A nanobody against a phage protein, followed change by change

The surface in question is a mixed patch on a phage protein, where the exposed edge of a β-strand runs beside helices rich in aromatic residues, with charged side chains around the rim. The binder is a nanobody, a single antibody domain, and it covers this patch mainly with its second and third binding loops, CDR2 and CDR3. Every structure and every binding effect described here was computed, and none was measured in a laboratory. Residues are numbered sequentially along each chain.

Target, phage protein: MTDDICLHKSNLNSIFKVLSEIVTTGKRYRIKITEWRDLRTIPMNKTWRMWMETTGEWLRARGVVIDIKNGVGEIVLSKPITNEETHEYFVGHWLGRNENGEREETSKMDKARMLYMMEKHEQWCIEKGIPIIIPRNSEYMSLKRKQEE
Starting nanobody: QVQLVESGGGLVQTGGSLRLSCAASGRTFSRYSMGWFRQAPGKEREFVSSIEKDGTIKFYANSVKGRFTISRDNAKNTVYLQMNSLKAEDTAVYYCAAAREGVPLARLESEFAYWGQGTQVTVSS

The two are predicted to dock like this:
Amino acid sequence: MTDDICLHKSNLNSIFKVLSEIVTTGKRYRIKITEWRDLRTIPMNKTWRMWMETTGEWLRARGVVIDIKNGVGEIVLSKPITNEETHEYFVGHWLGRNENGEREETSKMDKARMLYMMEKHEQWCIEKGIPIIIPRNSEYMSLKRKQEE
Amino acid sequence: QVQLVESGGGLVQTGGSLRLSCAASGRTFSRYSMGWFRQAPGKEREFVSSIEKDGTIKFYANSVKGRFTISRDNAKNTVYLQMNSLKAEDTAVYYCAAAREGVPLARLESEFAYWGQGTQVTVSS
Repeated sequence: MTDDICLHKSNLNSIFKVLSEIVTTGKRYRIKITEWRDLRTIPMNKTWRMWMETTGEWLRARGVVIDIKNGVGEIVLSKPITNEETHEYFVGHWLGRNENGEREETSKMDKARMLYMMEKHEQWCIEKGIPIIIPRNSEYMSLKRKQEE
Repeated sequence: QVQLVESGGGLVQTGGSLRLSCAASGRTFSRYSMGWFRQAPGKEREFVSSIEKDGTIKFYANSVKGRFTISRDNAKNTVYLQMNSLKAEDTAVYYCAAAREGVPLARLESEFAYWGQGTQVTVSS
């Protein structure tokens, strides 16, 4: 991202000059400082979340709904599927559920299992015409290339 | 194998309602996503609706959304299609189908492995 400034000892004076000029405008500004991260690699879990947003939107546009049931199993609401429910469904679908019906947590998943799940979902999206995006600077793309070598 | 038998078809006036049932016989009905297709005379068979194994996620063709409701009762090995506000263009043979295992959100004809013989629905003005 070219809009961020990487604060470093070597550019401190330059940043001070920019801030000094800005304060002379008479406007108040908000500055947010976060730890700098290399933007070359997007983690697989973040790519997966992007895919769940795209997939969820696609499903809602095509009339996919989910029923909410009460404690005795009666349907009390039928609503469009959310991105979180889409995530829950596809993690459980691709990787299975335990005996309690619980799916595996993606934030704690080993990389081989996550890659398998993401490859399955990518293939399904291709078959359905769902326009997921694979960032060129993503961990997913890097690991796929290694498998192909 | 799964055998599927549809019932509940018939003649109904425009604006009326019908409820189709599909009784499944087989060992693992609860393992299958289920769907309804229909075929009007001279037309290709088209997707109507599907329901996932646990009954919570449903898929509807745009032409029936808001008018048709799919449901299932795994204890009775039965899937239902409640058809309301029927129109002449809903006239068709309605087929119940069970999806191939491992296919998420099935809606394409090729994604379904087992088919019923169909039940006629006729909507007259």

In the starting model, CDR2 lay along the target strand V65–D67. T56 and K58 of the binder paired with D67 and V65 through their backbones, K58 also formed a salt bridge with D67, and I57 packed on I66 and Y89. In CDR3, P104 and L105 sat among the target's aromatic residues, including Y89, F90 and W124, while E111 formed a salt bridge with K128 at the rim. Each trial below altered the best design so far, called the reference, and a change was kept only if the predicted binding improved.

Trial 1 was I57T, in CDR2. It seems that this change, placed in the reference, was inconsequential for predicted binding. I57 had packed on the target's I66 and Y89; T57 kept I66 but lost Y89. The neighboring T56 picked up packing on D67, which may have made up for the smaller side chain. The reference stayed as it was.

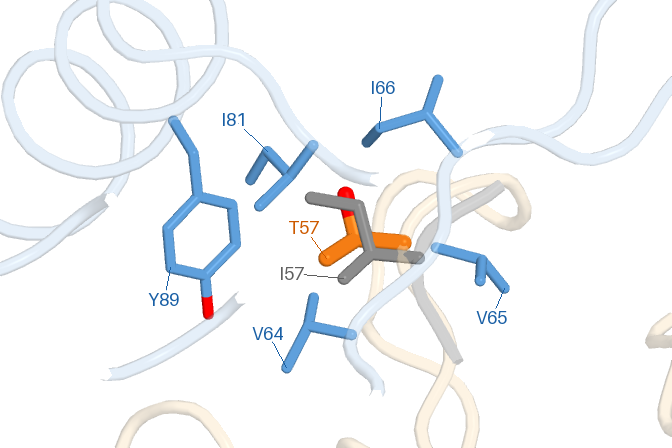
Close-up of I57T, with the old side chain in gray, the new one in orange and target residues V64, V65, I66, I81 and Y89 in blue. Dashes in these pictures mark polar contacts in a single prediction; the description keeps to bonds found in a majority of the models.

Trial 2 paired T56I in CDR2 with L108F in CDR3. The double variant's predicted affinity for the target decreased. I56 gained packing on I66 and kept the backbone pairing with D67, while residue 108 made only slight contact with K128 before and after. Elsewhere, the hydrogen bond from the backbone of the binder's G102 to H93 disappeared, which may have contributed to the loss. The two changes cannot be separated, and the reference was retained.

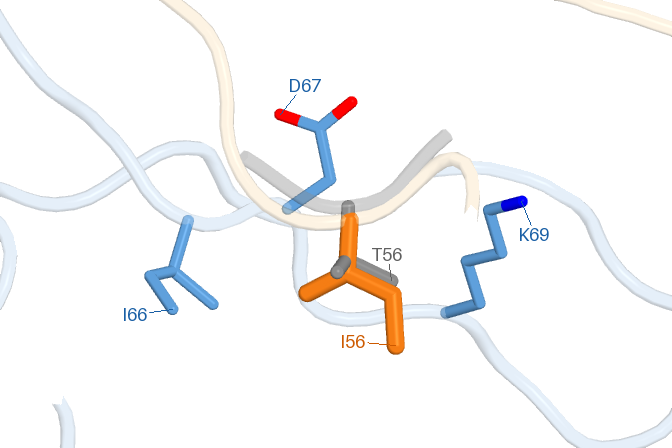
Close-up of T56I, with target residues I66, D67 and K69.

Trial 3 was E111L, in CDR3. Introduced into the reference, it produced a large predicted loss in binding to the target. E111 had formed a salt bridge with K128, and no reliable placement emerged for the leucine. The likely reason is simple: leucine has no charge to offer a lysine. E111 stayed in the reference.

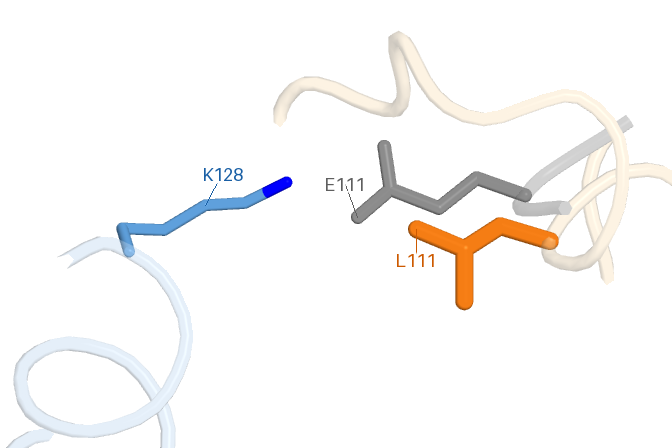
Close-up of E111L, with target residue K128.

Trial 4 combined I57L and K58R, neighbors in CDR2. In silico, the pair should lower affinity for the target. I57 had packed on I66 and Y89, and K58 had held V65 and D67 through backbone pairing, packing and a salt bridge. Neither new side chain could be placed with confidence, so the contacts do not explain the result or show which change was responsible. The reference was unchanged.

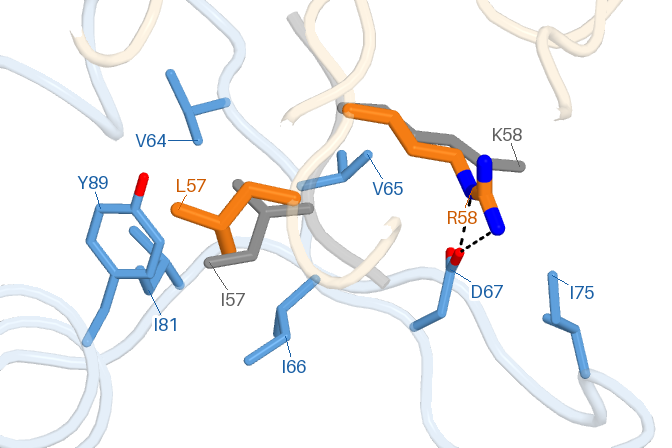
Close-up of I57L and K58R, with target residues V64, V65, I66, D67, I75, I81 and Y89.

Trial 5 was T56N, in CDR2. Carrying it, the binder was predicted to bind better than the reference. N56 kept the backbone pairing with D67 and added packing on I66. Isoleucine had made the same contacts in trial 2, alongside L108F, so that packing alone is not a sufficient explanation; asparagine's polarity may suit a spot beside the charged D67. N56 became part of the reference.

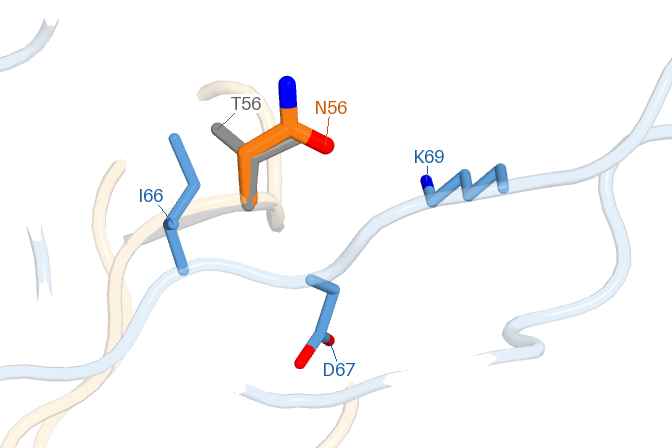
Close-up of T56N, with target residues I66, D67 and K69.

Trial 6 joined I57W in CDR2 to L108E in CDR3. With both in place, the reference was predicted to be outperformed as a binder of the target. W57 packed on E85 and E88 as well as I66 and Y89, and E108 formed a salt bridge with R62, where L108 had only grazed K128. The binder also shifted on the surface. F59 gained packing on I66 and Y89, and Y60 took up backbone pairing with V65, while N56 and K58 lost their backbone pairings and K58 lost its salt bridge with D67. A larger aromatic surface and a new charge pair plausibly helped, but their shares are unknown. Both changes entered the reference.

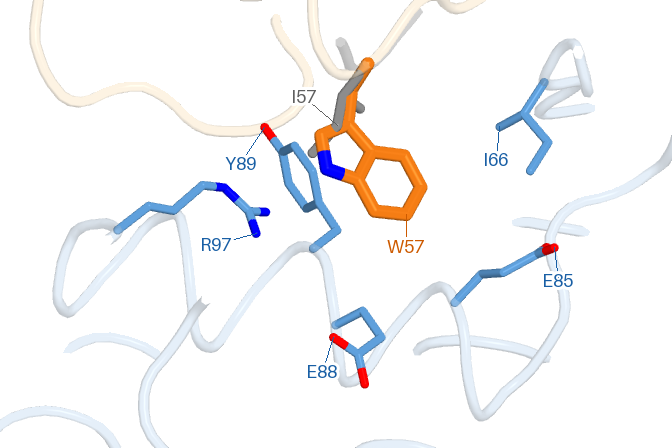
Close-up of I57W, with the old binder laid onto the new pose and target residues I66, E85, E88, Y89 and R97.

Trial 7 brought together N56W in CDR2 and E111L in CDR3. It seems that this pair, placed in the reference, was strongly unfavorable to predicted binding. After the shift, N56 only brushed R97, while E111 still held its salt bridge with K128. Neither replacement settled into a dependable position. Losing the charge pair at K128 would fit the result, since E111L alone had also been costly in trial 3, but the effect of N56W remains unknown. Neither change was kept.

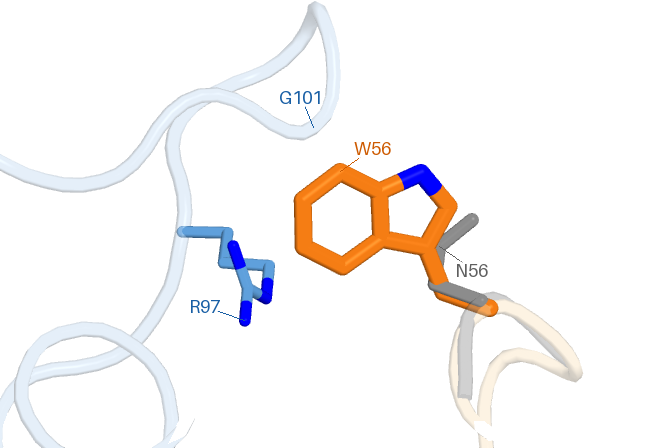
Close-up of N56W, with the variant laid onto the earlier design's pose and target residues R97 and G101.

Trial 8 was K58R, in CDR2. The variant's predicted affinity for the target increased. In the shifted pose, K58 had packed on K69, a residue of like charge. R58 still lay near K69, but it formed a salt bridge with D67 and packed on D67 and I75. Arginine's greater reach may have let it recover the acidic partner that lysine had lost. The same change had appeared in trial 4, but there it came with I57L and in the earlier pose. R58 joined the reference.

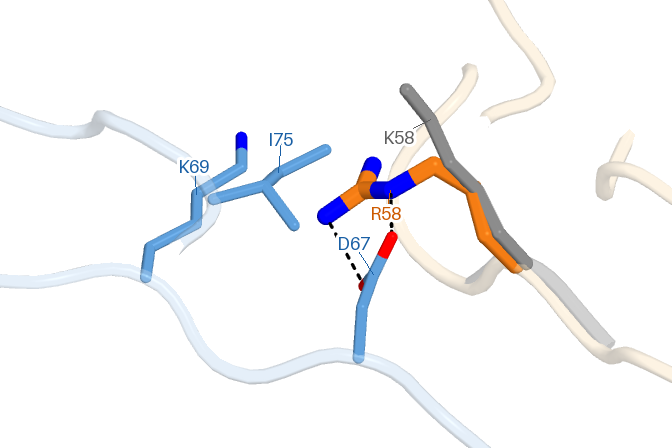
Close-up of K58R, with target residues D67, K69 and I75.

Trial 9 was L105F, in CDR3. Introduced into the reference, it produced a large predicted loss in binding to the target. L105 had packed on L59, Y89 and F90, with a hydrogen bond from its backbone to Y89. F105 kept that bond and the packing on L59 and Y89, and it gained V64 but lost F90. Farther away, R58 lost I75, while the binder's T69 gained it. The larger ring may fit poorly in this pocket, though the contact changes look modest for so large an effect. L105 stayed.

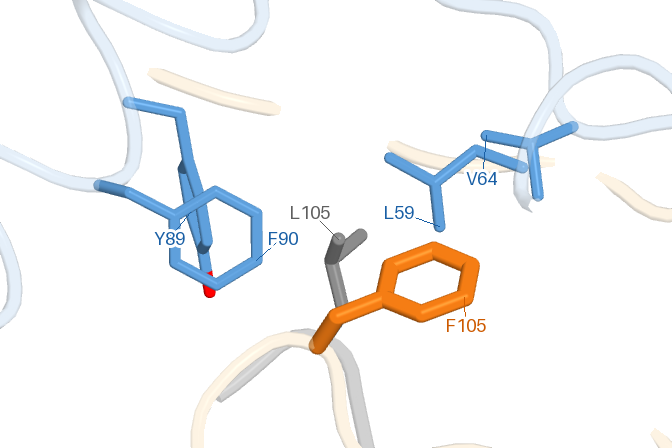
Close-up of L105F, with target residues L59, V64, Y89 and F90.

Trial 10 paired S33A in CDR1 with V103T in CDR3. In silico, the two together should not alter affinity for the target. Residue 33 had no lasting contact with the target before or after, and residue 103 touched H93 only lightly in both versions. Small changes at positions that lean so little on the target would be expected to matter little. The reference kept S33 and V103.

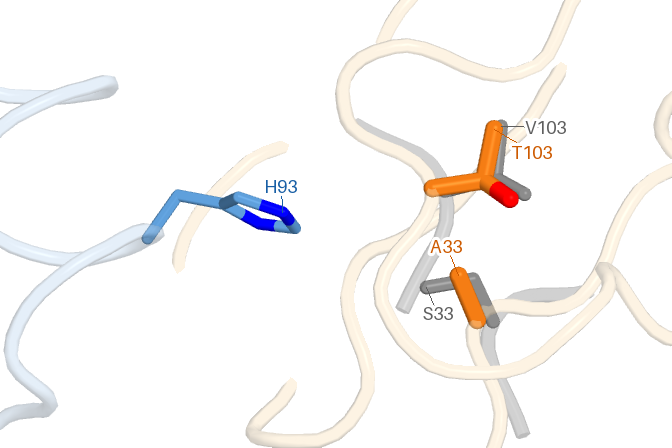
Close-up of S33A and V103T, with target residue H93.

Trial 11 was R107T, in CDR3. Carrying it, the binder was predicted to bind far worse than the reference. R107 had packed on V64 while sitting close to R62, a residue of like charge. T107 formed a hydrogen bond with R62 but lost the packing on V64, and the binder's N62 gained backbone pairing with G63. The shorter side chain's loss of V64 is a plausible cause, despite relief from the nearby like charge. R107 was retained.

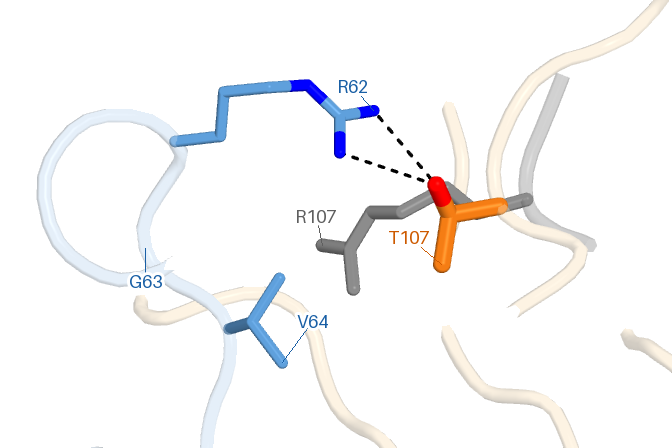
Close-up of R107T, with target residues R62, G63 and V64.

Trial 12 was F59L, in CDR2. If it had gone ahead, the reference would have been by far the better binder of the target, according to the prediction. F59 had packed on V64, I66 and Y89; L59 kept only V64. Around it, W57 exchanged E88 for I81, R58 gained backbone pairing with V65 and moved away from K69, and Y60 lost its own pairing with V65. Leucine is smaller and lacks an aromatic ring, which probably left this greasy stretch less well covered. F59 remained.

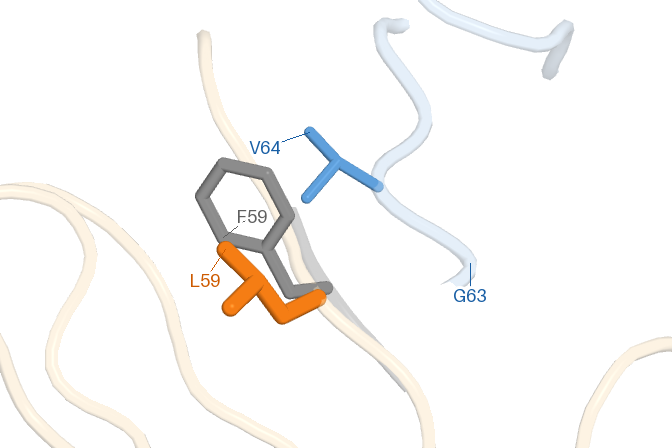
Close-up of F59L, with the old binder laid onto the new pose and target residues G63 and V64.

Trial 13 was L105V, in CDR3. It seems that this change, placed in the reference, was inconsequential for predicted binding. V105 kept the packing on L59, Y89 and F90 and the backbone hydrogen bond to Y89, and it added V64. The side chain of R107 also gained a hydrogen bond to the backbone of R62. A compact aliphatic side chain appears to suit this pocket, whether leucine or valine. The reference kept L105.

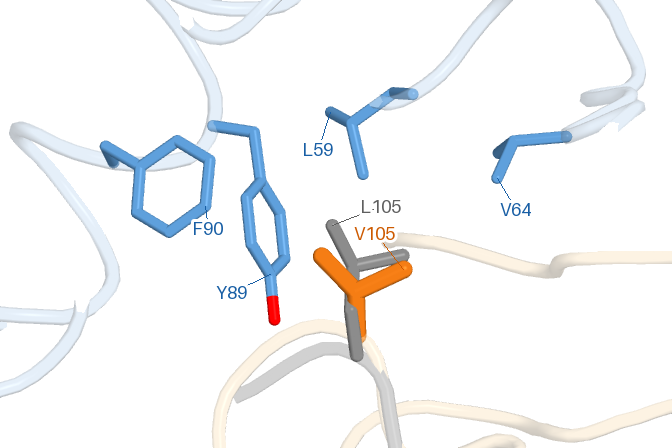
Close-up of L105V, with target residues L59, V64, Y89 and F90.

Trial 14 put S33A in CDR1 together with L105F in CDR3. The double variant's predicted affinity for the target decreased sharply. Residue 33 again had no lasting contact, and F105 repeated the pattern of trial 9, gaining V64 and losing F90 while its backbone stayed bonded to Y89. Because L105F alone had given a similarly large loss, the phenylalanine probably accounts for most of this one. Neither change was adopted.

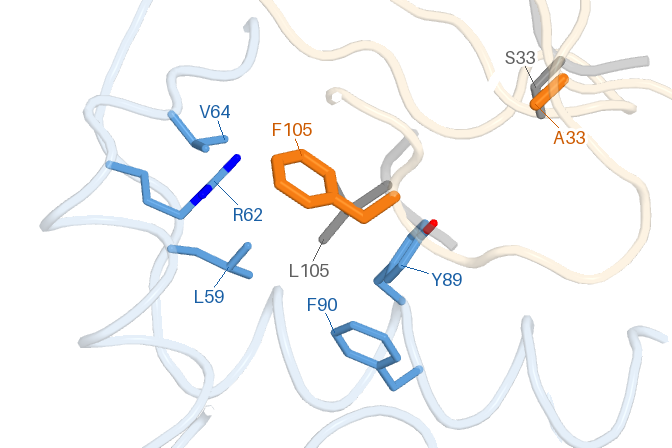
Close-up of S33A and L105F, with target residues L59, R62, V64, Y89 and F90.

Trial 15 was R107V, in CDR3. Introduced into the reference, it produced a predicted loss in binding to the target. V107 made no lasting contact, so the packing on V64 was gone. E108 packed on R62 and gained a salt bridge with K128, yet this apparently did not compensate. As with threonine, a side chain shorter than arginine lost V64. R107 stayed in place.

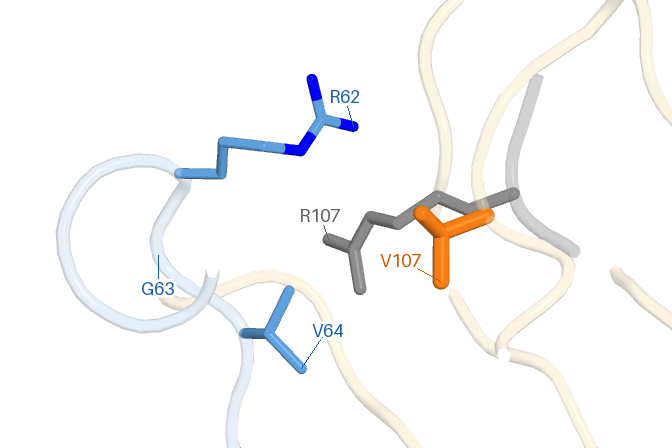
Close-up of R107V, with target residues R62, G63 and V64.

Trial 16 was R107S, at the same position. In silico, it should lower affinity for the target. S107 also lacked a lasting contact, and E108 again gained a salt bridge with K128. This time R58 lost its packing on I75 and Y60 lost its packing on V65. The small serine probably could not replace arginine's cover over V64. The reference did not change.

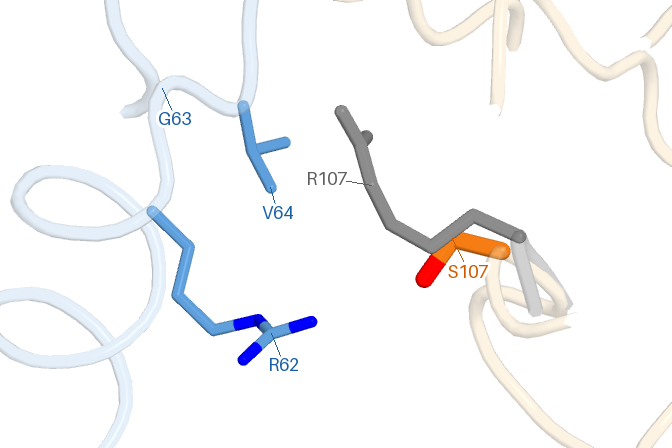
Close-up of R107S, with target residues R62, G63 and V64.

Trial 17 combined N56Y in CDR2 with L105I in CDR3. Carrying both, the binder was predicted to bind worse than the reference. Y56 packed on I66 and Y89, and its side chain formed a hydrogen bond to the backbone of E85. I105 added packing on W124 but lost the backbone hydrogen bond to Y89. The pose shifted: W57 gave up E85 and E88 for V64, E52 lost its hydrogen bond to Y89, F59 gained R62, and R58 gained backbone pairing with V65. The lost polar contacts may have outweighed the gains, but the two changes cannot be told apart. Neither was kept.

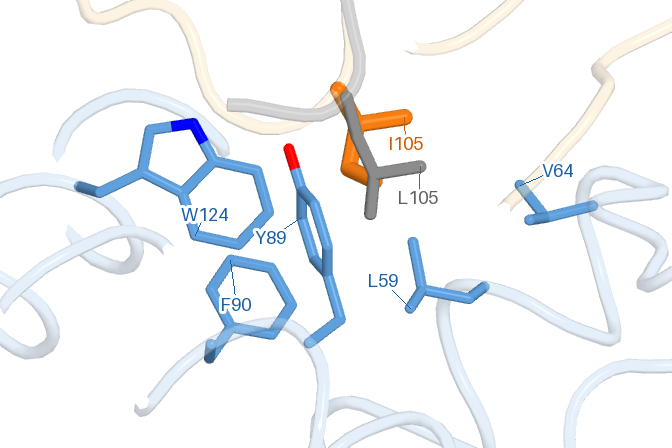
Close-up of L105I, with target residues L59, V64, Y89, F90 and W124.

Trial 18 was R58Y, in CDR2. If it had gone ahead, the reference would have been predicted to be much the better binder of the target. R58 had formed a salt bridge with D67 and packed on D67 and I75. Y58 packed on K69 instead, and Y60 lost its packing on V65. Tyrosine has no positive charge with which to pair with D67, which probably explains much of the loss. R58 was retained.

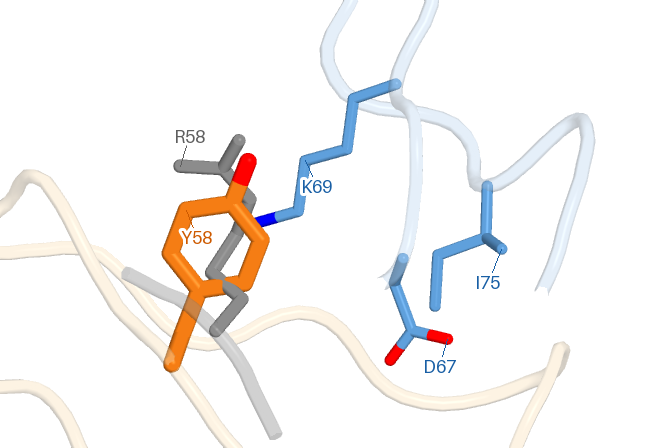
Close-up of R58Y, with target residues D67, K69 and I75.

The best design overall was therefore the reference left by trial 8, which differs from the starting nanobody by T56N, I57W, K58R and L108E. Its predicted binding was far better than that of the start, and its interface was modelled with confidence.

Best design: QVQLVESGGGLVQTGGSLRLSCAASGRTFSRYSMGWFRQAPGKEREFVSSIEKDGNWRFYANSVKGRFTISRDNAKNTVYLQMNSLKAEDTAVYYCAAAREGVPLAREESEFAYWGQGTQVTVSS

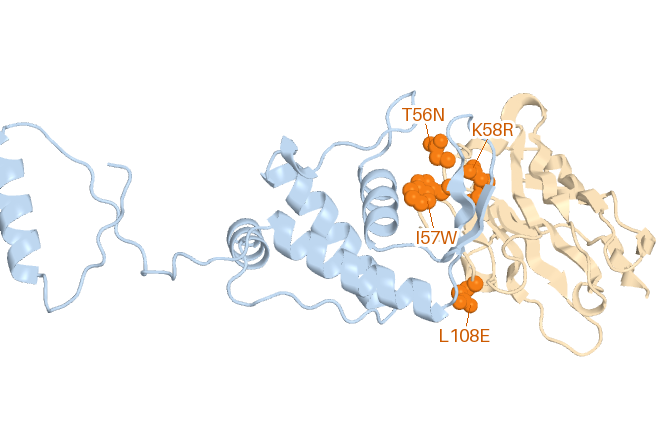
The whole final complex, with the target in pale blue, the binder in pale orange and the side chains that differ from the start as orange spheres.

Taken together, the predictions favor a binder that matches each part of this surface with its own chemistry. Along the strand, position 58 wants a positively charged side chain that can reach D67, and arginine did this best in the final pose. Position 59 wants phenylalanine over V64, I66 and Y89, since leucine covered too little. Tryptophan at 57 is favored alongside glutamate at 108, which pairs with R62, though that benefit was only seen for the two together. Asparagine is the favored choice at 56; isoleucine, tryptophan and tyrosine appeared there only in losing pairs, so their own effects are uncertain.

In CDR3, position 105 wants a compact aliphatic side chain among L59, Y89 and F90. Leucine and valine were predicted to be equivalent, phenylalanine is best avoided, and isoleucine remains unresolved because it was tried only with N56Y. Position 107 favors arginine, whose cover over V64 seems to outweigh its closeness to R62; threonine, valine and serine were all predicted to be worse. Position 111 should keep its negative charge for K128, as leucine there went with a large predicted loss both times. P104, which packs among the aromatic residues, and E52, which bonds to Y89, were never varied, so their importance is inferred from contacts alone. Positions 33 and 103 appear tolerant of small changes and offer little to gain.